# Antibody Fv design against an Acidobacteriota anti-sigma factor antagonist

Target, an anti-sigma factor antagonist from Acidobacteriota: MLEIQTRRVEPDIVVLEIAGKITLGRESKELEWATENLVREQQKKIIFDLTGVTRIDSTGVGIIVMSAAQVKNSGGELRVAGAMGHVEQVLRLSSVDKLVALHPSATAAATGF

Starting Fv, numbered sequentially along each chain: VH: DVQLQESGPSLVKPSQTLSLTCSVTGDSVSRGRNSWIRKFPGNRLEYMGYVAPSGVTYYNPSLKSRISITRDTSKNQYYLDLNSVTTEDTATYYCANRGNIYWGQGTLVTVSA VL: DIVLTQSPATLSVTPGNSVSLSCRASQSVSSQLHWYQQKSHESPRLLIKFASMLESGIPSRFSGSGSGTDFTLSINSVETEDFGMYFCQQSVISPNTFGGGTKLEIK

Structure prediction before any mutation:
């Protein structure tokens, strides 16, 4: 299962608090839809907070990469925060850290944003 | 297998602090979003706030000066404190987690002189 | 705050018939609209998340549709266990808000 909660950090940062699994199927669709909405609404500073994420597969990695590209194409930036343990390892082995900044927390990711 | 149970007083006097505990079994309070939701007489629901897996809290702006949501991972519990209550805070209080998939049974709190 | 307007307020139905419940948002919530059932003396139960995704363990006679501002919960062939309150909730814009509910009752 996956839960996604949106919150704002003033003045213009949007944090997606993501918990559960980012895997093929429903979970990937949920994250994809959430990101498409943010881009459609012209949000420029987006943080994916992965602190609650317990598993990610190749589809989930692809969604993060595609989300970062969509935000960049709209003139914004996507940052990733809170990836730990196996999830962090998968992101680094997939070279996501070369495309998207990985931060230890959403607070750290918001700093200087 | 995830179970939530609210506990605390059923009667609180105006101007006092309402304090409730949510005890969680079958899941860790550190892994998901832990929320408080209340239902007023007349079937109106209000999302009060949450503590995220990161430890970050969100509070409904209508309650922000009065509300605190905290957790204790060693006891696997999370808490609601609502300060300066009035009779308008009379409601059934629910704890919920994991995107509101799991709910406690609810506890009626009456605020009366 | 985003206002979610549910209609009708009360819907009377004979078991076996199908119904649709409406939720309309005051501004776009994209597909971040969720449906809950609450029976008398019970806690709310999540039925559908993200407008159309049926939650695990929920009967297939429940379905959801819509995006943006107009959303529908459909119950195909209502059963006696389905009577109660139905609420929509949006989760895209803080604060999270609920609709006022639709009461589904026996005709």
């Amino acid at each position: 299962m996956l839960e996604i909660q949106t919150r704002r950090v003033e003045p213009d940062i949007v944090v997606l608090e993501i918990a559960g699994k980012i895997t093929l199927g429903r979970e990937s669709k949920e994250l994809e839809w959430a990101t498409e909405n943010l881009v459609r609404e012209q949000q420029k500073k987006i943080i994916f907070d992965l602190t609650g994420v317990t598993r990610i597969d190749s589809t989930g990695v692809g969604i993060i990469v595609m989300s970062a590209a969509q935000v960049k194409n709209s003139g914004g930036e996507l940052r990733v925060a809170g990836a730990m343990g196996h999830v962090e390892q998968v992101l680094r082995l997939s070279s996501v850290d070369k495309l998207v900044a990985l931060h230890p927390s959403a607070t750290a990711a918001a700093t200087g944003f | 297998d995830v179970q939530l149970q609210e506990s605390g007083p059923s009667l609180v006097k105006p101007s006092q602090t309402l304090s409730l505990t949510c005890s969680v079994t079958g899941d860790s309070v550190s892994r998901g979003r832990n929320s408080w939701i209340r239902k007023f007489p007349g079937n109106r629901l209000e999302y009060m706030g949450y503590v995220a897996p990161s430890g970050v809290t969100y509070y409904n702006p209508s309650l922000k000066s009065r509300i605190s949501i905290t957790r204790d991972t060693s006891k696997n519990q999370y808490y609601l404190d609502l300060n300066s209550v009035t009779t308008e805070d009379t409601a059934t209080y629910y704890c919920a987690n994991r995107g509101n998939i799991y709910w406690g049974q609810g506890t009626l709190v009456t605020v009366s002189a | 705050d985003i206002v979610l307007t549910q209609s009708p307020a009360t819907l009377s139905v004979t078991p076996g018939n199908s119904v649709s419940l409406s939720c309309r948002a005051s501004q776009s919530v994209s597909s971040q609209l969720h449906w809950y059932q609450q029976k008398s003396h019970e806690s709310p139960r999540l039925l559908i998340k993200f407008a159309s995704m049926l939650e695990s363990g929920i009967p297939s006679r429940f379905s959801g549709s819509g995006s943006g501002t107009d959303f529908t919960l459909s119950i195909n062939s209502v059963e006696t266990e389905d009577f109660g309150m139905y609420f929509c909730q949006q989760s895209v814009i803080s604060p999270n808000t609920f609709g006022g509910g639709t009461k589904l009752e026996i005709k």

None of these binders was made or tested, so all structures and binding effects are predictions.

## CDR-L3 and the target's first strand

The first candidate changes VL serine 91 to asparagine, in CDR-L3, and predicted binding is stronger. Ser91 only grazes target Gln5 and Thr6, whereas Asn91 hydrogen-bonds to Gln5 through its backbone. VH Arg33 also gains a salt bridge to target Glu17. The small amide may help seat the loop against the strand, and this candidate becomes the parent sequence.

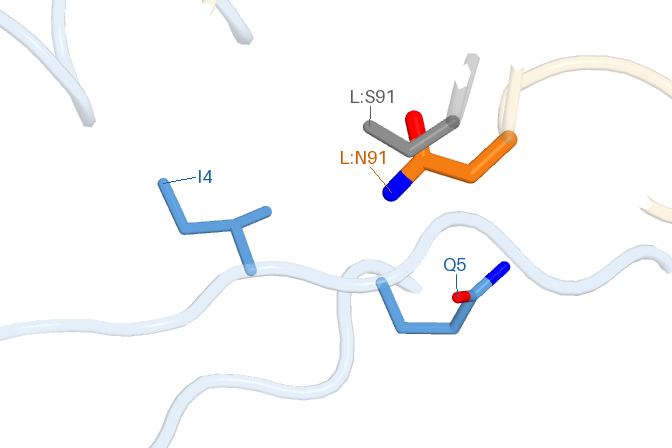
VL serine 91 to asparagine beside target Ile4 and Gln5, with the old side chain gray, the new one orange and target residues blue. Only one of the repeated predictions is pictured each time, with dashes for its possible hydrogen bonds; only those that persist from model to model count as bonds in the text.

Changing VL asparagine 91 to isoleucine gives a far poorer predicted binder. No reliable pose emerges to compare with the parent's bond to target Gln5. A branched, nonpolar side chain probably fits badly against this polar stretch.

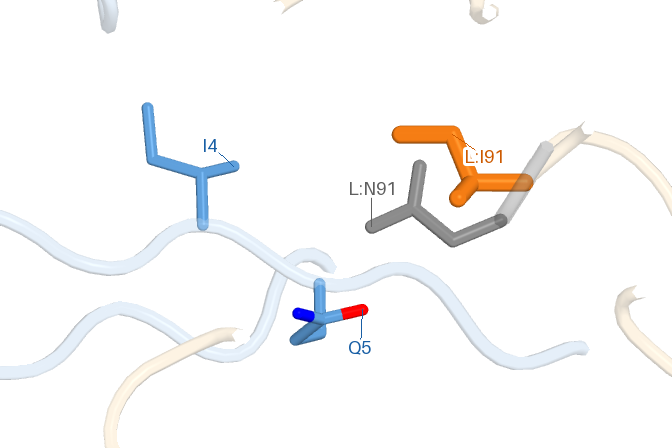
VL asparagine 91 to isoleucine, with target Ile4 and Gln5.

With VL asparagine 91 to histidine, computed binding goes down. The backbone bond to target Gln5 survives, and VH Arg33 gains contact with target Glu3. However, VL Asn96 loses its bond to Gln5, and VL Phe50 leaves target Trp33. The larger ring may disturb its neighbors, so Asn91 stays.

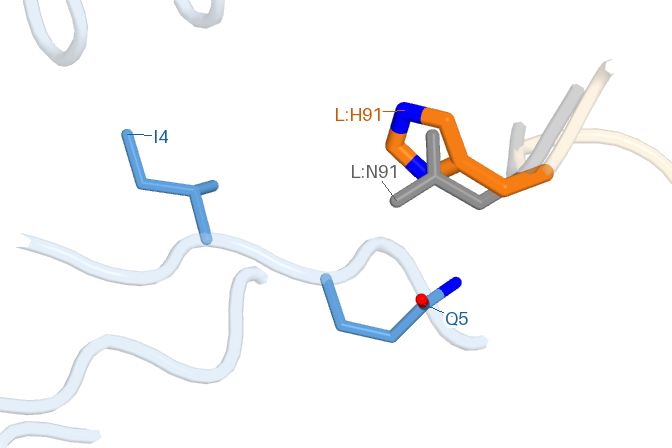
VL asparagine 91 to histidine, with target Ile4 and Gln5.

At the adjacent position, VL valine 92 to glutamine is disfavored by the calculation. Val92 lightly touches target Thr6 and Arg8, while Gln92 hydrogen-bonds to target Glu41. Other contacts are added too, including VL Phe50 against target Ile4, so the contacts do not explain the decline.

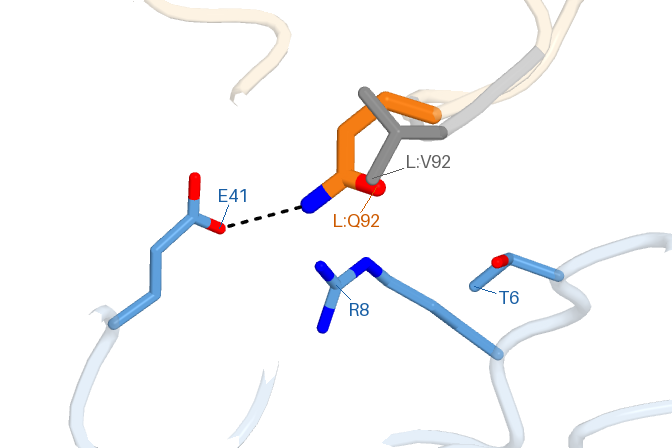
VL valine 92 to glutamine, with target Thr6, Arg8 and Glu41.

## The VH loops

In CDR-H3, VH arginine 98 to glutamate is expected to hurt greatly. Arg98 rests against target Met1 in the parent sequence, but the candidate has no dependable pose. Reversing the charge near target Glu3 plausibly introduces repulsion.

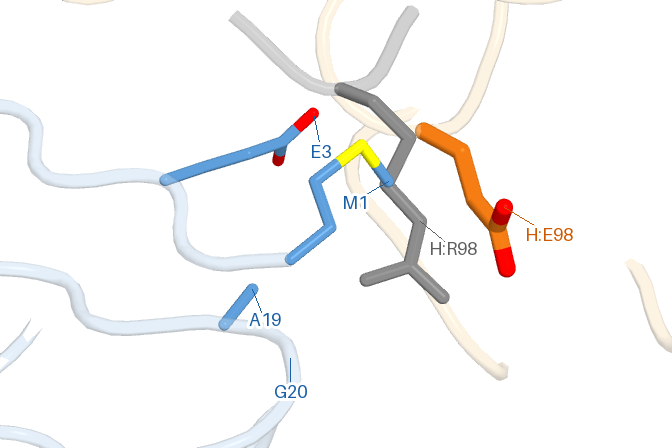
VH arginine 98 to glutamate, with target Met1, Glu3, Ala19 and Gly20.

For VH tyrosine 50 to threonine, in CDR-H2, predicted binding is much weaker. Tyr50 lies against target Gln5 and Glu17 and hydrogen-bonds to the latter. With threonine, the complex cannot be modelled with confidence. Although it keeps a hydroxyl, threonine probably lacks the reach and surface to replace the ring.

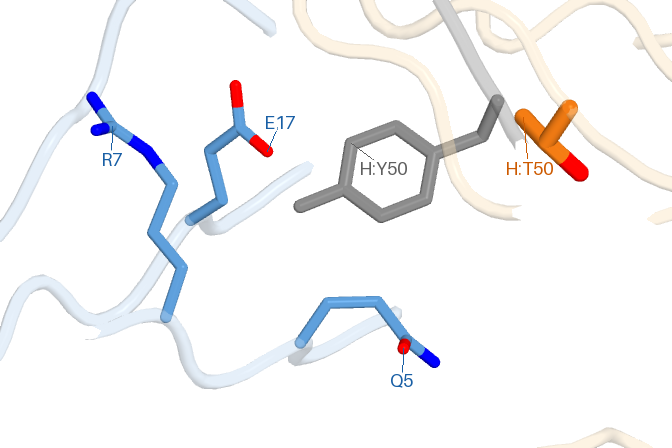
VH tyrosine 50 to threonine, with target Gln5, Arg7 and Glu17.

## CDR-L2, CDR-L1 and the target helix

Substituting VL serine 52 to asparagine, in CDR-L2, leaves computed binding about the same. A glancing contact with target Trp33 becomes fuller packing, apparently with little benefit. The parent sequence keeps serine.

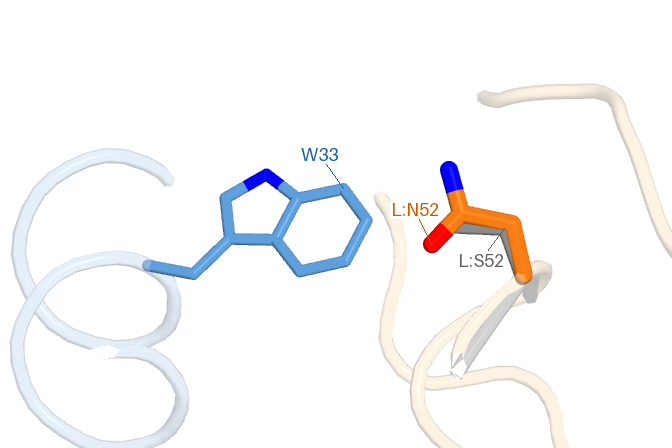
VL serine 52 to asparagine, with target Trp33.

In CDR-L1, VL serine 30 to arginine is about neutral in the calculation. Ser30 touches target Asn37 and hydrogen-bonds to Glu41. In a shifted pose, Arg30 forms a salt bridge with target Glu30 and lies along Trp33, Ala34 and Asn37. VL Lys49 trades its salt bridge to target Glu30 for one to Glu27, and VH Arg33 loses its backbone bond to target Glu3. Gains and losses seem to cancel, and the substitution is not kept.

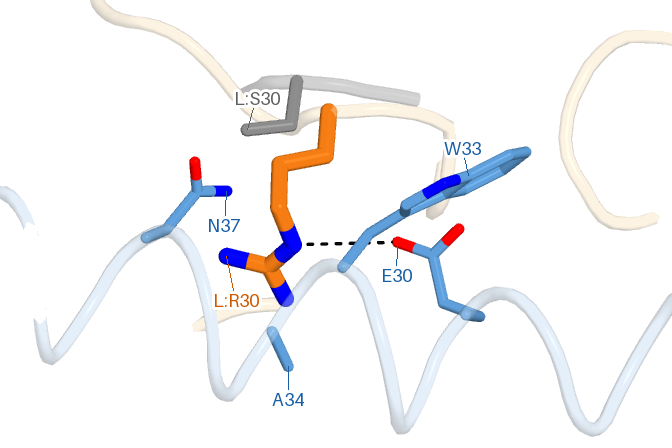
VL serine 30 to arginine, with the old binder laid onto the new pose beside target Glu30, Trp33, Ala34 and Asn37.

The candidate with VL serine 31 to asparagine is a far better predicted binder. Ser31 scarcely reaches target Asn37, but Asn31 hydrogen-bonds to it, and neighboring VL Gln32 now does too. Amides both donate and accept hydrogen bonds, so this pair likely anchors CDR-L1 to the helix, outweighing the loss of the salt bridge between VH Arg33 and target Glu17. This becomes the parent sequence.

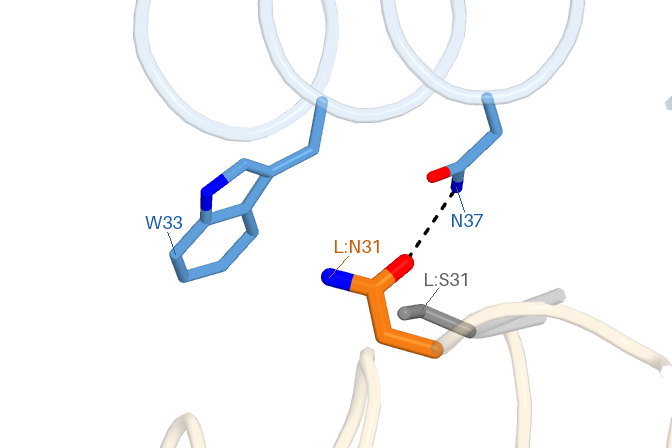
VL serine 31 to asparagine, with target Trp33 and Asn37.

## CDR-L3 and CDR-L1 across strand and helix

Back in CDR-L3, VL serine 94 to leucine is expected to help. Ser94 just brushes target Thr6, whereas Leu94 packs against Arg7, whose long aliphatic stem may suit a nonpolar partner. VH Arg33 regains its salt bridge to target Glu17, although VL Glu55 now sits near the like-charged target Glu30. Leu94 joins Asn31 and Asn91 in the parent sequence.

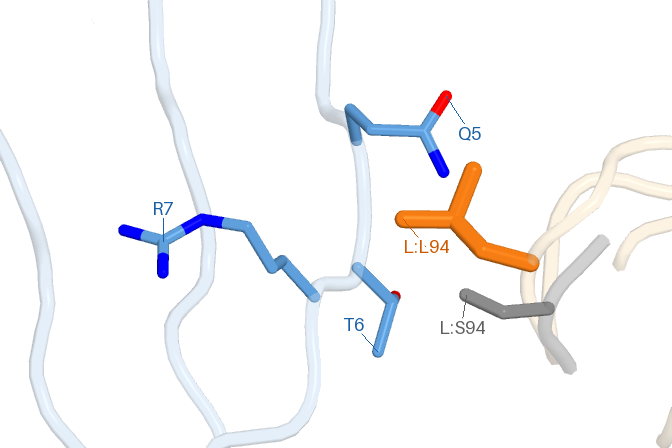
VL serine 94 to leucine, with target Gln5, Thr6 and Arg7.

Computed binding hardly moves with VL valine 92 to lysine. In the current parent, the Val92 backbone hydrogen-bonds to target Arg8. Lys92 instead forms a salt bridge with target Glu41 while bringing its positive charge close to Arg8, and these effects may offset each other. VL Gln32 also switches its bond from target Asn37 to Thr6, while VL Ser30 gains one to Asn37. Valine is retained.

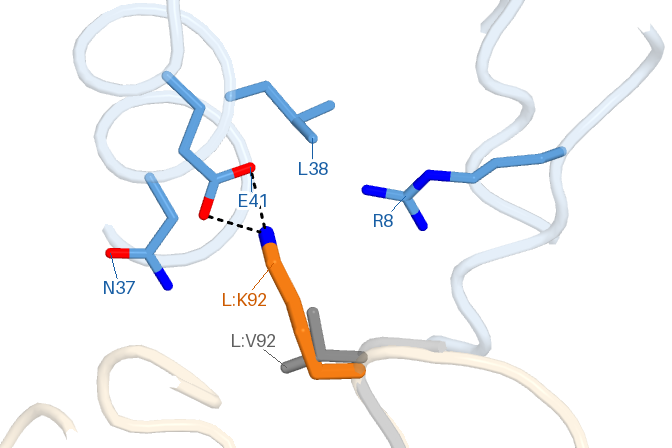
VL valine 92 to lysine, with target Arg8, Asn37, Leu38 and Glu41.

When the substitution is VL glutamine 32 to phenylalanine, in CDR-L1, computed binding goes down sharply. The ring packs against target Thr6, Ala34 and Leu38 but cannot make the glutamine's hydrogen bond to Asn37. VL Ser30 also shifts its contact from target Asn37 to Glu41. The added nonpolar surface appears to be a poor exchange for the polar arrangement around Asn37.

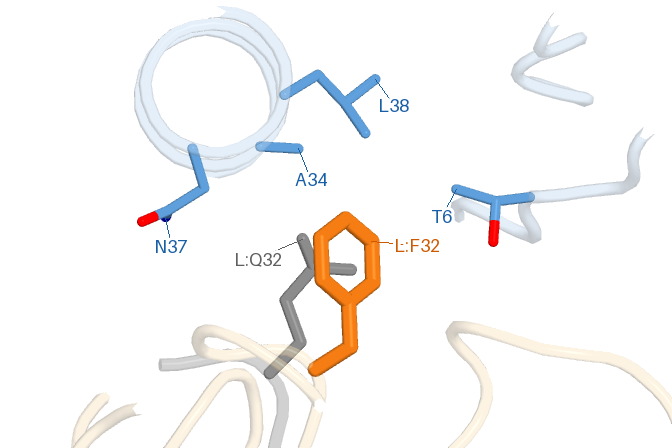
VL glutamine 32 to phenylalanine, with target Thr6, Ala34, Asn37 and Leu38.

Predicted binding is essentially unchanged by VL serine 30 to asparagine. Asn30 keeps the serine's contact with target Asn37 and adds a hydrogen bond to Glu41, while VH Arg31 picks up contact with target Thr54. Together with the arginine result, this suggests a tolerant position, and serine remains.

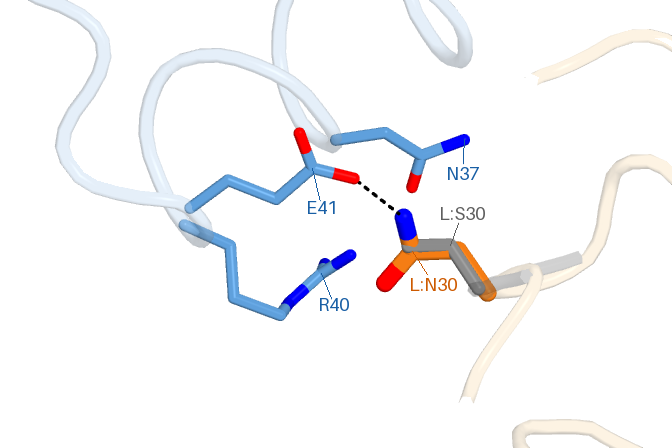
VL serine 30 to asparagine, with target Asn37, Arg40 and Glu41.

The calculation strongly disfavors VL leucine 94 to arginine, in CDR-L3. Where leucine packs against target Arg7, arginine yields no trustworthy pose. Repulsion between the two positive side chains is a likely cause.

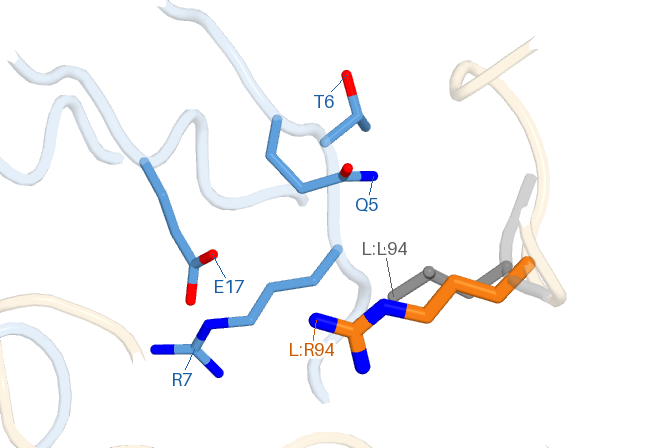
VL leucine 94 to arginine, with target Gln5, Thr6, Arg7 and Glu17.

## CDR-L2 and the start of the helix

With VL methionine 53 to asparagine, the candidate is about as good a predicted binder as the parent sequence. Met53 spreads across target Arg26, Lys29, Glu30 and Trp33, while Asn53 keeps the Trp33 contact and hydrogen-bonds to Glu30. VL Lys49 adds a salt bridge to target Glu27, and VL Phe50 reaches target Ala34. These contacts may compensate for the lost packing, but the substitution is not adopted.

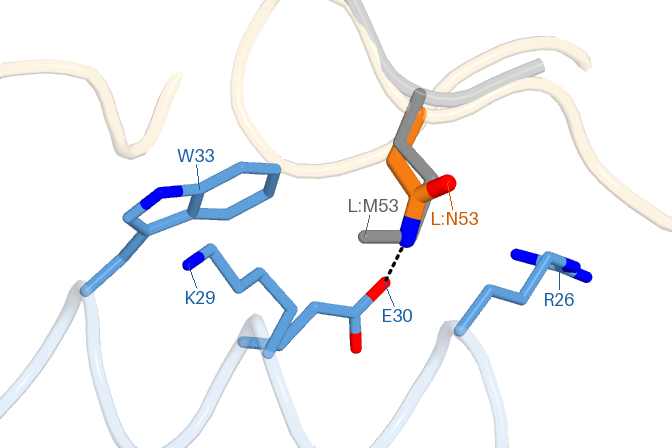
VL methionine 53 to asparagine, with target Arg26, Lys29, Glu30 and Trp33.

Changing VL leucine 54 to serine makes little difference to computed binding. Both residues hydrogen-bond to target Arg26 through their backbone, which probably explains why the side chain matters so little. Leucine stays.

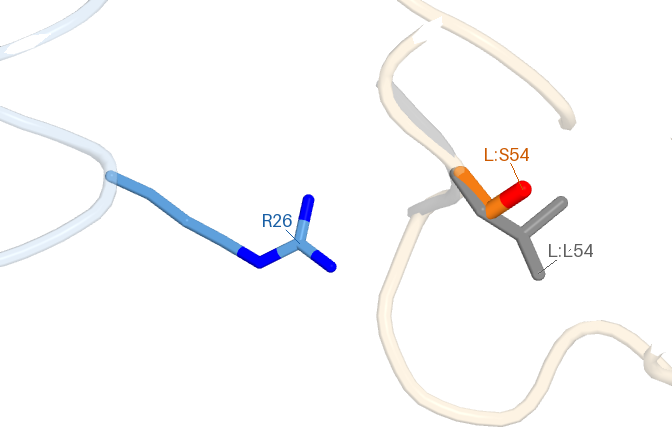
VL leucine 54 to serine, with target Arg26.

## The resulting interface

The best design carries three VL substitutions: serine 31 to asparagine, serine 91 to asparagine and serine 94 to leucine. It is a far better predicted binder than the starting Fv, and its interface is modelled with confidence.

Final sequence: VH: DVQLQESGPSLVKPSQTLSLTCSVTGDSVSRGRNSWIRKFPGNRLEYMGYVAPSGVTYYNPSLKSRISITRDTSKNQYYLDLNSVTTEDTATYYCANRGNIYWGQGTLVTVSA VL: DIVLTQSPATLSVTPGNSVSLSCRASQSVSNQLHWYQQKSHESPRLLIKFASMLESGIPSRFSGSGSGTDFTLSINSVETEDFGMYFCQQNVILPNTFGGGTKLEIK

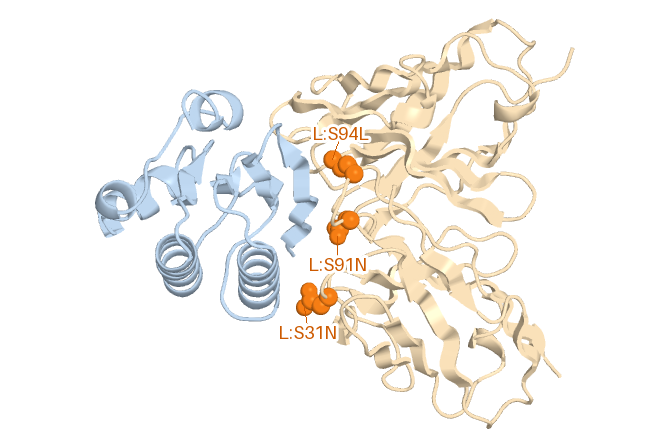
The whole final complex, with the target pale blue, the binder pale orange and side chains that differ from the start as orange spheres.

The predictions favor a binder that holds both the target's first strand and its helix. Along the strand, VL 91 is best as a small amide: in the final model, Asn91 bonds to the backbone of target Ile4 and, through its own backbone, to Gln5. VL 94 favors a nonpolar leucine against target Arg7. VH 50 favors the long, hydroxyl-bearing tyrosine ring at target Gln5 and Glu17, and VH 98 favors arginine over glutamate beside target Met1. VH Arg33 forms salt bridges with target Glu3 and Glu17, though no candidate varies it.

On the helix, the predictions favor amides at VL 31 and 32, both bonded to target Asn37. VL Phe50 and Met53 cover target Trp33, while VL 30, 52, 53 and 54 tolerate the polar replacements tried without a predicted gain.

The calculation argues against isoleucine or histidine at VL 91, glutamine at VL 92, phenylalanine at VL 32 and threonine at VH 50. It also disfavors a positive charge at VL 94, facing target Arg7, and a negative one at VH 98, near target Glu3. An extra contact is not sufficient in itself, since none of the substitutions that add a bond to target Glu41 improves predicted binding.